# Editing a nanobody against a Bacillales sigma factor

Our target, a sigma factor from Bacillales or possibly one domain of it: MNIKLGLVARAKAGDSDAFQMLIHQEKANLYKMAFVYTRNEDDALEVFQETVYKALISISTLKDDQYVTTWLTRVLINTSVQHRGSGLSFRGLV

Our starting nanobody: EVQLVESGGGLVQAGESLRLSCAASGSTSGILVWGWYRQPPGKQREGVAAILLDLATNYAESVKGRFAISKANAKNTVYLQMNSLRPEDTAVYYCKVQTRSGDYWGQGTQVTVSS

This is the structural model for those sequences.
Amino acid sequence: MNIKLGLVARAKAGDSDAFQMLIHQEKANLYKMAFVYTRNEDDALEVFQETVYKALISISTLKDDQYVTTWLTRVLINTSVQHRGSGLSFRGLV
Amino acid sequence: EVQLVESGGGLVQAGESLRLSCAASGSTSGILVWGWYRQPPGKQREGVAAILLDLATNYAESVKGRFAISKANAKNTVYLQMNSLRPEDTAVYYCKVQTRSGDYWGQGTQVTVSS
């Protein structure tokens, strides 16, 4: 069985444990990509954390579960290129 | 739908430590973010620390290195370990959770730090 597709389906339905497992599978690639865009370890960590927060809020909008990795990458790229100072920011919670 | 009860506040001397607890009950499976906020005397409520599931933490600059947020998932409880306390940390401390259906606040616990 495809364990990743099962995690995506569960995460879209609001299963926080499934979302966390999915992020653990993706985090090495996401962090590497964040560094490519920021060229700074501290900024890369911040971008990664914001990406995870935005993904948690919006994963239910993912139309095709097969493309979750591409979708997460696009969330990360959007986070890297543009500041988002709204209530959708994990950094803005404090 | 979610009820929060803070505990662990009190009166301490500068340099001492306290640990706050916030126990959640009700529909707790939907909690995405746990946060600690504080309202100093005569000031607006301000964010202190937040934890996103088991994935990320963030802190106000004024408390970095002194405060630590953590949670015990089996107990539906979040903690704030407050070390090296200062008089300016005096405030009512509030627990907040964010869910998909809304945000919920505790009633607060007083922390007073004397010099």

The site is largely helical. On the target, Phe19, Ile23, Val52, Tyr53 and Leu56 offer a hydrophobic surface, with polar Ser16, Gln20 and Gln49 alongside, and Phe90, Leu93 and Val94 extend it near the chain's end. The nanobody makes most of its contacts through CDR2, with help from CDR1, CDR3 and framework Tyr37. We number each chain sequentially, without an antibody numbering scheme.

Every structure here is a model, and computation alone decides whether an edit strengthens, weakens or maintains binding. Each step edits the best design so far, our template, and is compared with it.

## 1. L53Q

We begin in CDR2, where Leu53 rests against the target's Ser16, Gln20 and Leu56. We put in glutamine, similar in size but polar. The edit is predicted to be very harmful, and we drop it. The model cannot place this variant reliably; probably an amide is a poor substitute for hydrocarbon beside the target's Leu56.

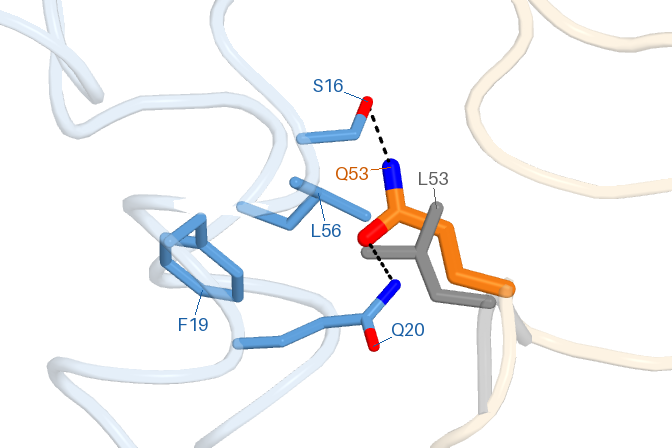
L53Q near target Ser16, Phe19, Gln20 and Leu56, with the old side chain gray, the new one orange and target residues blue. Here and below, any dashes link polar atoms that lie close in one sampled model; the description keeps to bonds found in a majority of the models.

## 2. T57P

Thr57, also in CDR2, only grazes the target's Gln49 and Phe90. With proline here, the design underperforms in silico, so threonine stays. No dependable binding mode emerges. Such faint contacts explain little, but proline removes a backbone NH and restricts the chain, which may disturb its neighbors.

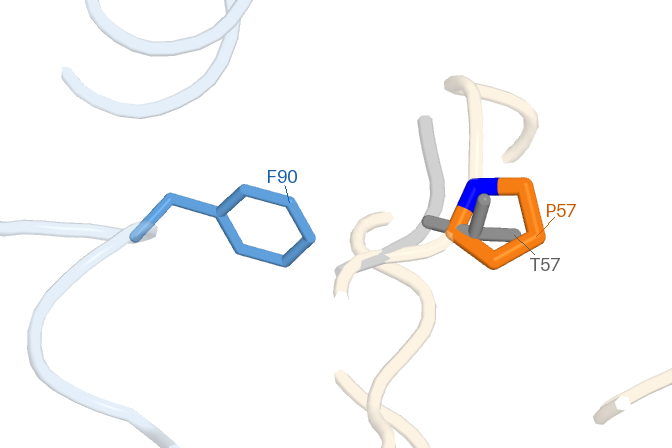
T57P laid onto the template's pose, beside target Phe90.

## 3. L53D

Back at the binder's Leu53, we offer the target's Ser16, Gln20 and Leu56 an aspartate. It comes out far behind in the prediction and is discarded. Again the placement is uncertain. Covering a carboxylate costs it its water, and there is no evident positive partner to compensate.

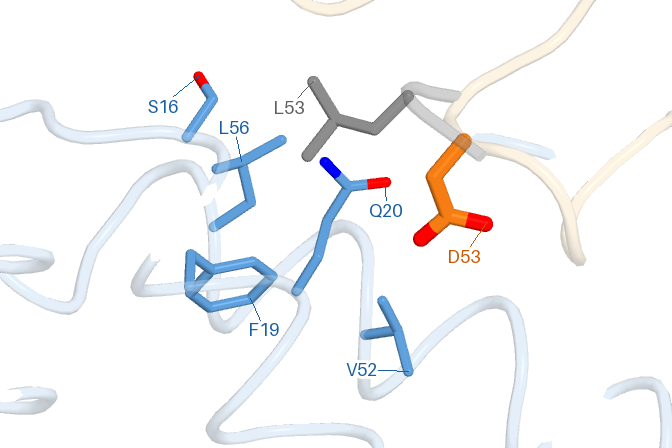
L53D overlaid on the template's pose, among target Ser16, Phe19, Gln20, Val52 and Leu56.

## 4. R100S

In CDR3, Arg100 hydrogen-bonds to the backbone of the target's Leu56. We shorten it to serine. The predicted effect is strongly negative, and we keep arginine. The complex is no longer well defined, plausibly because serine cannot reach the backbone oxygen that arginine's long arm finds.

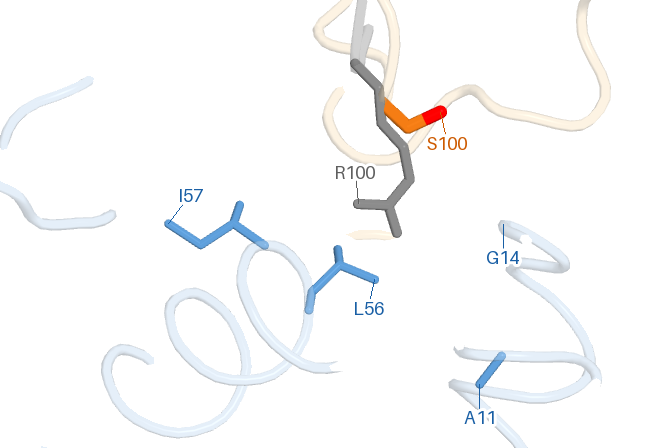
R100S with target Ala11, Gly14, Leu56 and Ile57.

## 5. D54Y

Asp54 in CDR2 uses its backbone to hydrogen-bond with the target's Gln20. Now it becomes tyrosine. This variant is inferior by the score, and the template stands. We get no trustworthy geometry. Tyrosine could in principle make the same backbone bond, so the cause may lie in how a small, polar side chain suits the loop.

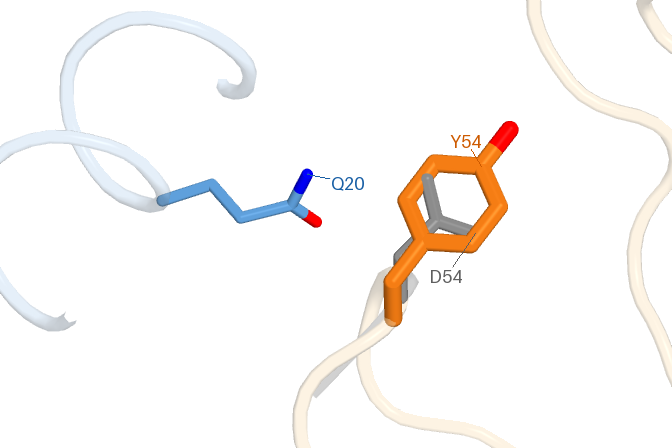
D54Y beside target Gln20.

## 6. A56I

The binder's Ala56, in CDR2, sits against the target's Gln49 and Phe90. Isoleucine adds three carbons and a branch. The edit is predicted to be harmful, and we leave it behind. The model does not settle on an arrangement, which suggests that the space is too tight for the extra bulk.

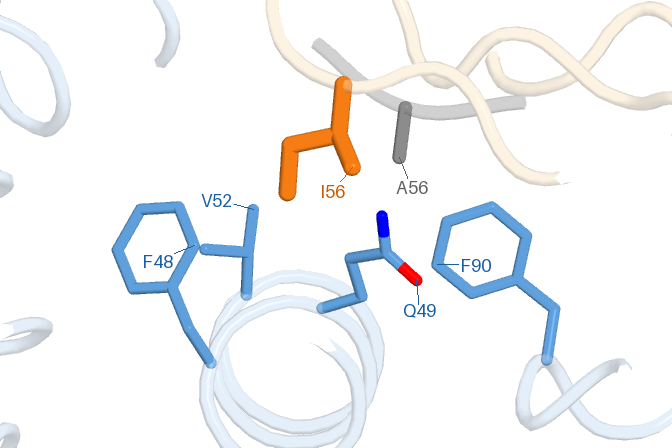
A56I among target Phe48, Gln49, Val52 and Phe90.

## 7. A50V

Another CDR2 alanine, Ala50, touches the target's Phe90 and Leu93. We enlarge it to valine. The variant outperforms the template in silico and takes its place. Val50 keeps both contacts and also reaches the target's Val94, so its two added methyl groups seem to fill spare room in a nonpolar cluster.

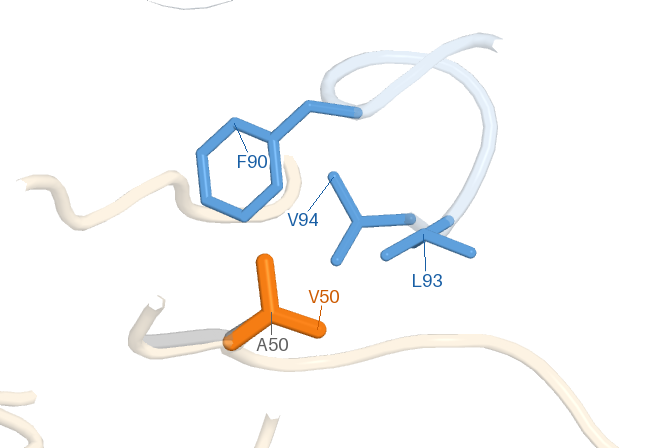
A50V facing target Phe90, Leu93 and Val94.

## 8. L52W

The binder's Leu52 lies centrally in CDR2's footprint, where the starting model has it touching the target's Val52, Tyr53, Leu56 and Phe90. We try tryptophan. By the score it is greatly inferior, so we continue with the A50V template. There is no convincing docked structure; a rigid double ring is probably too large for such an enclosed position.

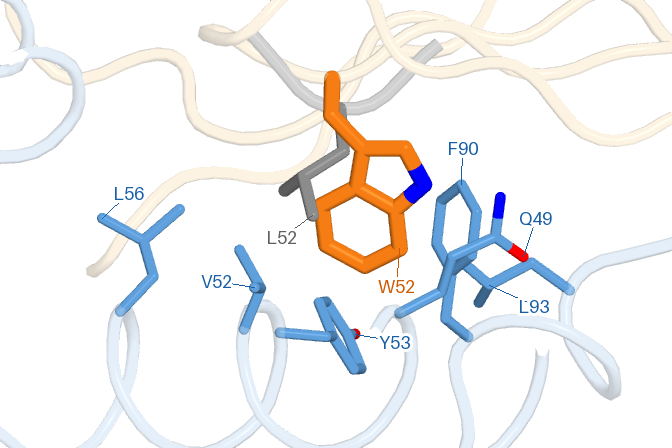
L52W placed on the template's pose, with target Val52, Tyr53, Leu56, Phe90 and Leu93.

## 9. L55A

Leu55 extends from CDR2 to the target's Phe19, Gln20, Ile23 and Val52. We trim it to alanine. The design underperforms badly in silico and is set aside. Its position on the target becomes unclear, presumably because a lone methyl leaves most of this hydrophobic patch uncovered.

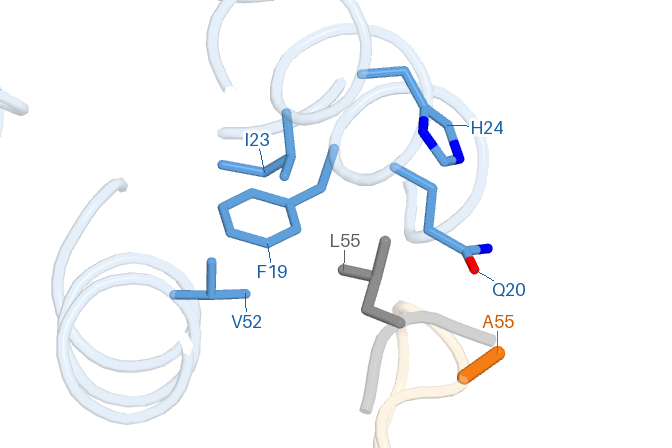
L55A superimposed on the template's pose, near target Phe19, Gln20, Ile23, His24 and Val52.

## 10. S29T

Over in CDR1, Ser29 just brushes the target's Ser16. Threonine retains the hydroxyl and adds a methyl. The edit is predicted to be harmless but brings no clear gain, so we keep serine. Thr29 has no persistent contact with the target, which fits a side chain at the margin.

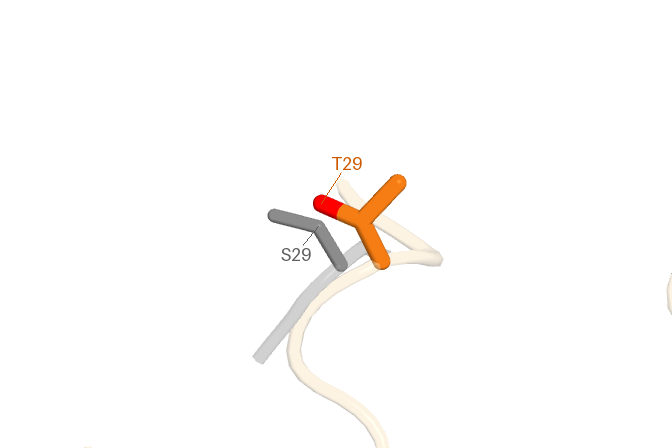
S29T, with no target residue close enough to be drawn.

## 11. L55F

We return to the binder's Leu55, against the target's Phe19, Gln20, Ile23 and Val52, and substitute phenylalanine. It comes out far ahead in the prediction, and our template now carries A50V + L55F.

The ring retains the target's Gln20, Ile23 and Val52, gives up Phe19 and adds His24 and Phe48, while the residue's backbone hydrogen-bonds to Gln49. Elsewhere, the backbones of the binder's Ser29 and Ile31 gain bonds to the target's Ser16. Some packing goes: binder Leu53 leaves target Ser16 and Leu56, and binder Asn58 leaves target Phe90. The likely story is that a broad ring fills this patch better and slightly reseats the nanobody.

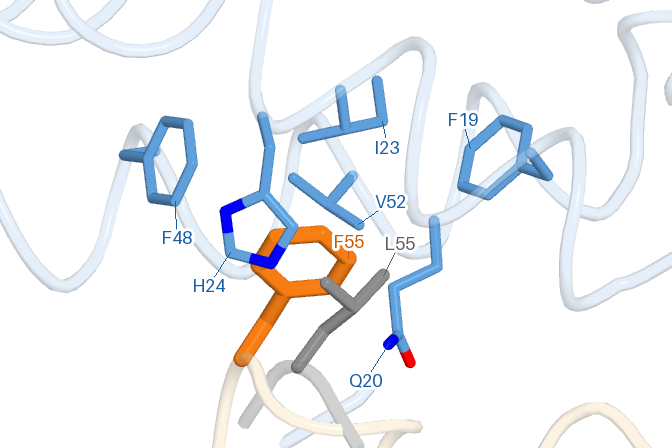
L55F among target Phe19, Gln20, Ile23, His24, Phe48 and Val52.

## 12. L52Q

In this template, the binder's Leu52 nestles against the target's Val52, Tyr53 and Phe90. We change it to glutamine. The predicted effect is negative and large, so leucine remains. The model offers no firm placement. Taken with tryptophan, this suggests that the position needs both moderate size and nonpolar character.

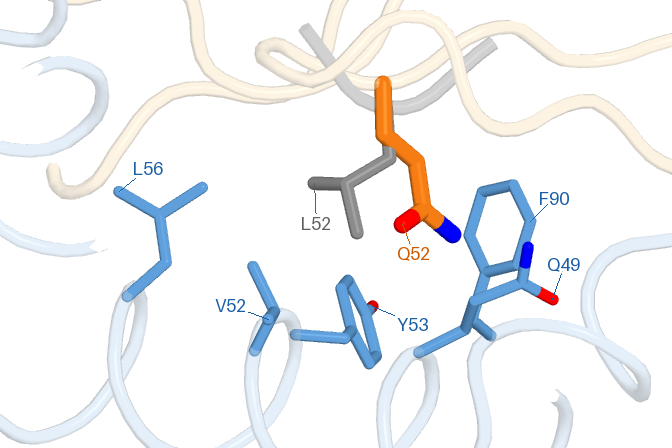
L52Q laid onto the template's pose, with target Gln49, Val52, Tyr53, Leu56 and Phe90.

## 13. R100V

The binder's Arg100 now hydrogen-bonds to the backbone of the target's Lys12. We replace it with valine. This is predicted to be very harmful, and we do not keep it. Val100 touches the target's Gly14, but its side chain cannot donate a hydrogen bond. A close approach of like charges, binder Lys64 and target Arg91, also disappears, without rescuing the design. As with serine, the loss of a long donor is the likely problem.

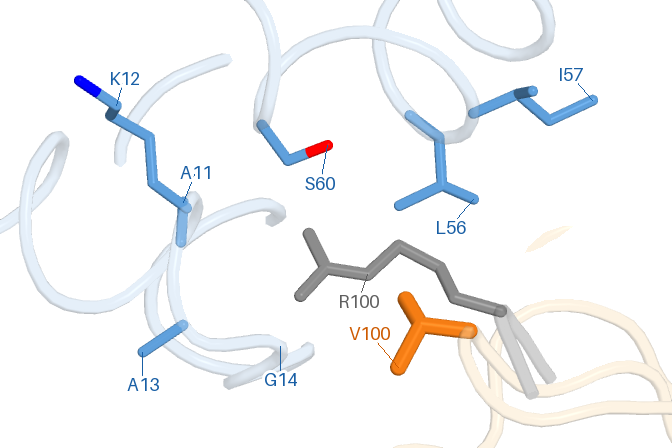
R100V near target Ala11, Lys12, Gly14, Leu56 and Ile57.

## 14. L32M

Leu32 in CDR1 leans on the target's Leu56. Methionine is also hydrophobic, but longer and unbranched. The variant is superior by the score, making the template A50V + L55F + L32M.

Met32 spans the target's Leu56 and Ile57. Other contacts return too: binder Val33 meets target Leu93, binder Leu53 meets target Leu56, and binder Arg100 bonds to that leucine's backbone again. The flexible chain probably extends the packing while letting its neighbors settle.

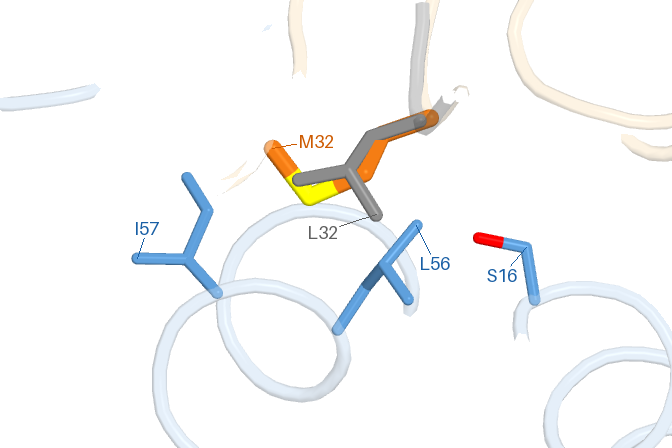
L32M with target Ser16, Leu56 and Ile57.

## 15. L53Y

The binder's Leu53 currently contacts the target's Phe19, Gln20 and Leu56. We give it a tyrosine ring. The design comes out behind in the prediction, and leucine stays. Tyr53 on the binder holds all three partners and adds the target's Ser16. However, backbone hydrogen bonds are lost from binder Ser29 and Ile31 to target Ser16, and from binder Asp54 to target Gln20. The ring appears to gain its contact by displacing its neighbors.

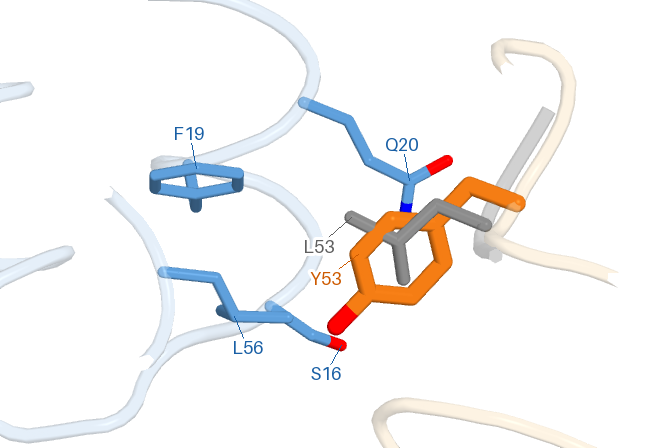
L53Y beside target Ser16, Phe19, Gln20 and Leu56.

## 16. D54R

In the present template, the binder's Asp54 lies against the target's Gln20 and His24 and hydrogen-bonds to both through its side chain, besides its backbone bond to Gln20. We reverse the charge with arginine. It underperforms by a wide margin in silico and is dropped.

Arg54 keeps the backbone bond and packing with the target's Gln20, but neither side-chain bond. Binder Phe55 also loses target His24 and Phe48, and binder Gln98 loses its packing on target Tyr53. A short acceptor seems to hold this loop in place as a long donor cannot.

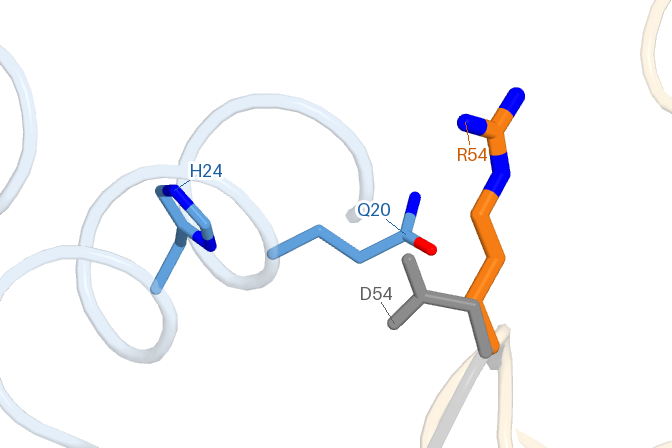
D54R facing target Gln20 and His24.

## 17. L52W

We revisit tryptophan at the binder's Leu52, which still touches the target's Val52, Tyr53 and Phe90, now with L55F and L32M present. The predicted effect is sharply negative, and the template is unchanged. Once more the model finds no reliable fit, so the intervening edits have apparently opened no room.

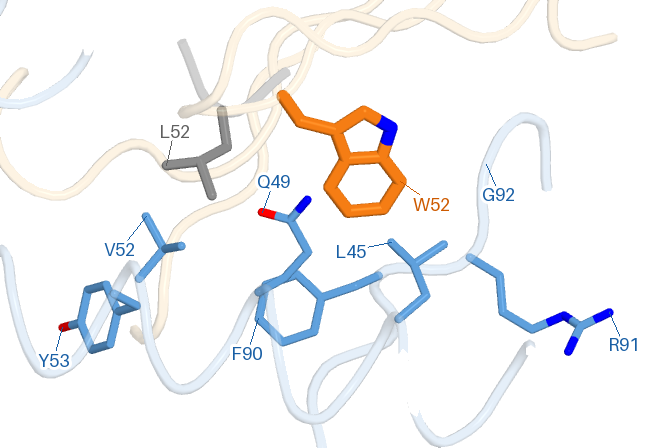
L52W with target Leu45, Gln49, Val52, Tyr53, Phe90 and Arg91.

## 18. D54L

Next, the binder's Asp54, bonded to the target's Gln20 and His24, becomes leucine, similarly branched but nonpolar. It is far inferior by the score, so aspartate stays. Leu54 merely rests on the target's Gln20, with all its hydrogen bonds to the target gone, and binder Phe55 loses target Phe48. Shape alone does not appear to replace the carboxylate.

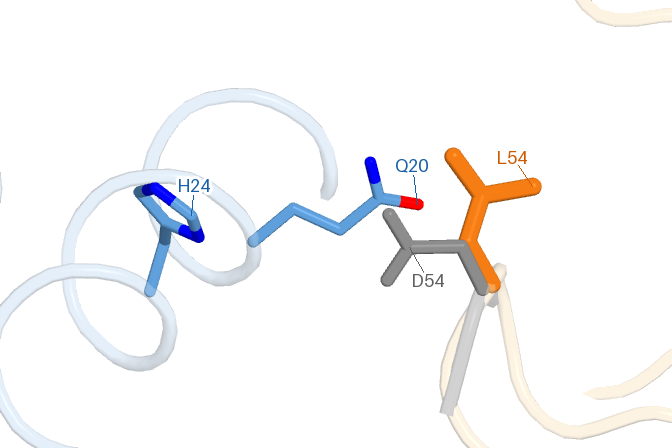
D54L next to target Gln20 and His24.

## 19. V50T

The binder's Val50 sits against the target's Phe90, Leu93 and Val94. Threonine has nearly the same shape, with a hydroxyl replacing one methyl. The variant falls far behind in the prediction, and we retain valine. Its binding mode is unresolved. The hydroxyl probably lacks a partner among these hydrophobic side chains.

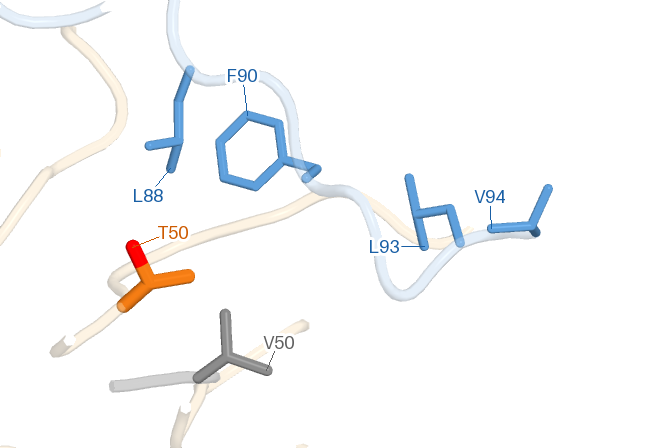
V50T near target Leu88, Phe90, Leu93 and Val94.

## What this target wants

Our best design carries L32M + A50V + L55F. It comes out far ahead of the start in the prediction, with a confidently modelled interface, though whether it really binds is unknown.

Its sequence: EVQLVESGGGLVQAGESLRLSCAASGSTSGIMVWGWYRQPPGKQREGVAVILLDFATNYAESVKGRFAISKANAKNTVYLQMNSLRPEDTAVYYCKVQTRSGDYWGQGTQVTVSS

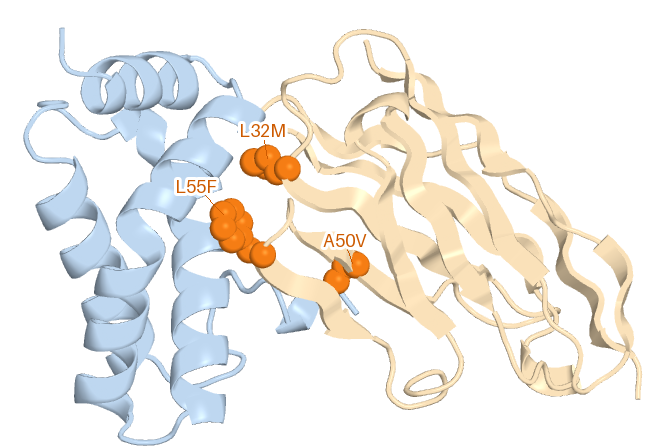
The whole final complex, with the target pale blue, the binder pale orange and the side chains that differ from the start as orange spheres.

The predictions favor a hydrophobic CDR2 face, sized position by position. Binder position 55 prefers an aromatic ring against the target's Ile23, His24, Phe48 and Val52. Position 50 prefers valine against the target's Phe90, Leu93 and Val94. Binder positions 52 and 53 do best with leucine among the residues tried, and 56 with alanine. In CDR1, methionine at 32 extends the packing to the target's Ile57.

Around that core, the predictions favor specific polar partners: a short acceptor, Asp54, for the target's Gln20 and His24, and a long donor, Arg100, for the backbone of the target's Ala11, Lys12 and Leu56. The model also shows hydrogen bonds from CDR1's backbone to target Ser16, and from binder Tyr37, Asn58 and Gln98 to target Leu93, Arg91 and Tyr53 respectively, though we never edit those three binder residues.

On the binder, the predictions argue against polar groups at 50, 52 and 53, extra bulk at 52, 53 and 56, shrinking 55, proline at 57, and giving up Asp54 or Arg100. They favor added hydrophobic surface where there is room for it and the surrounding hydrogen bonds survive.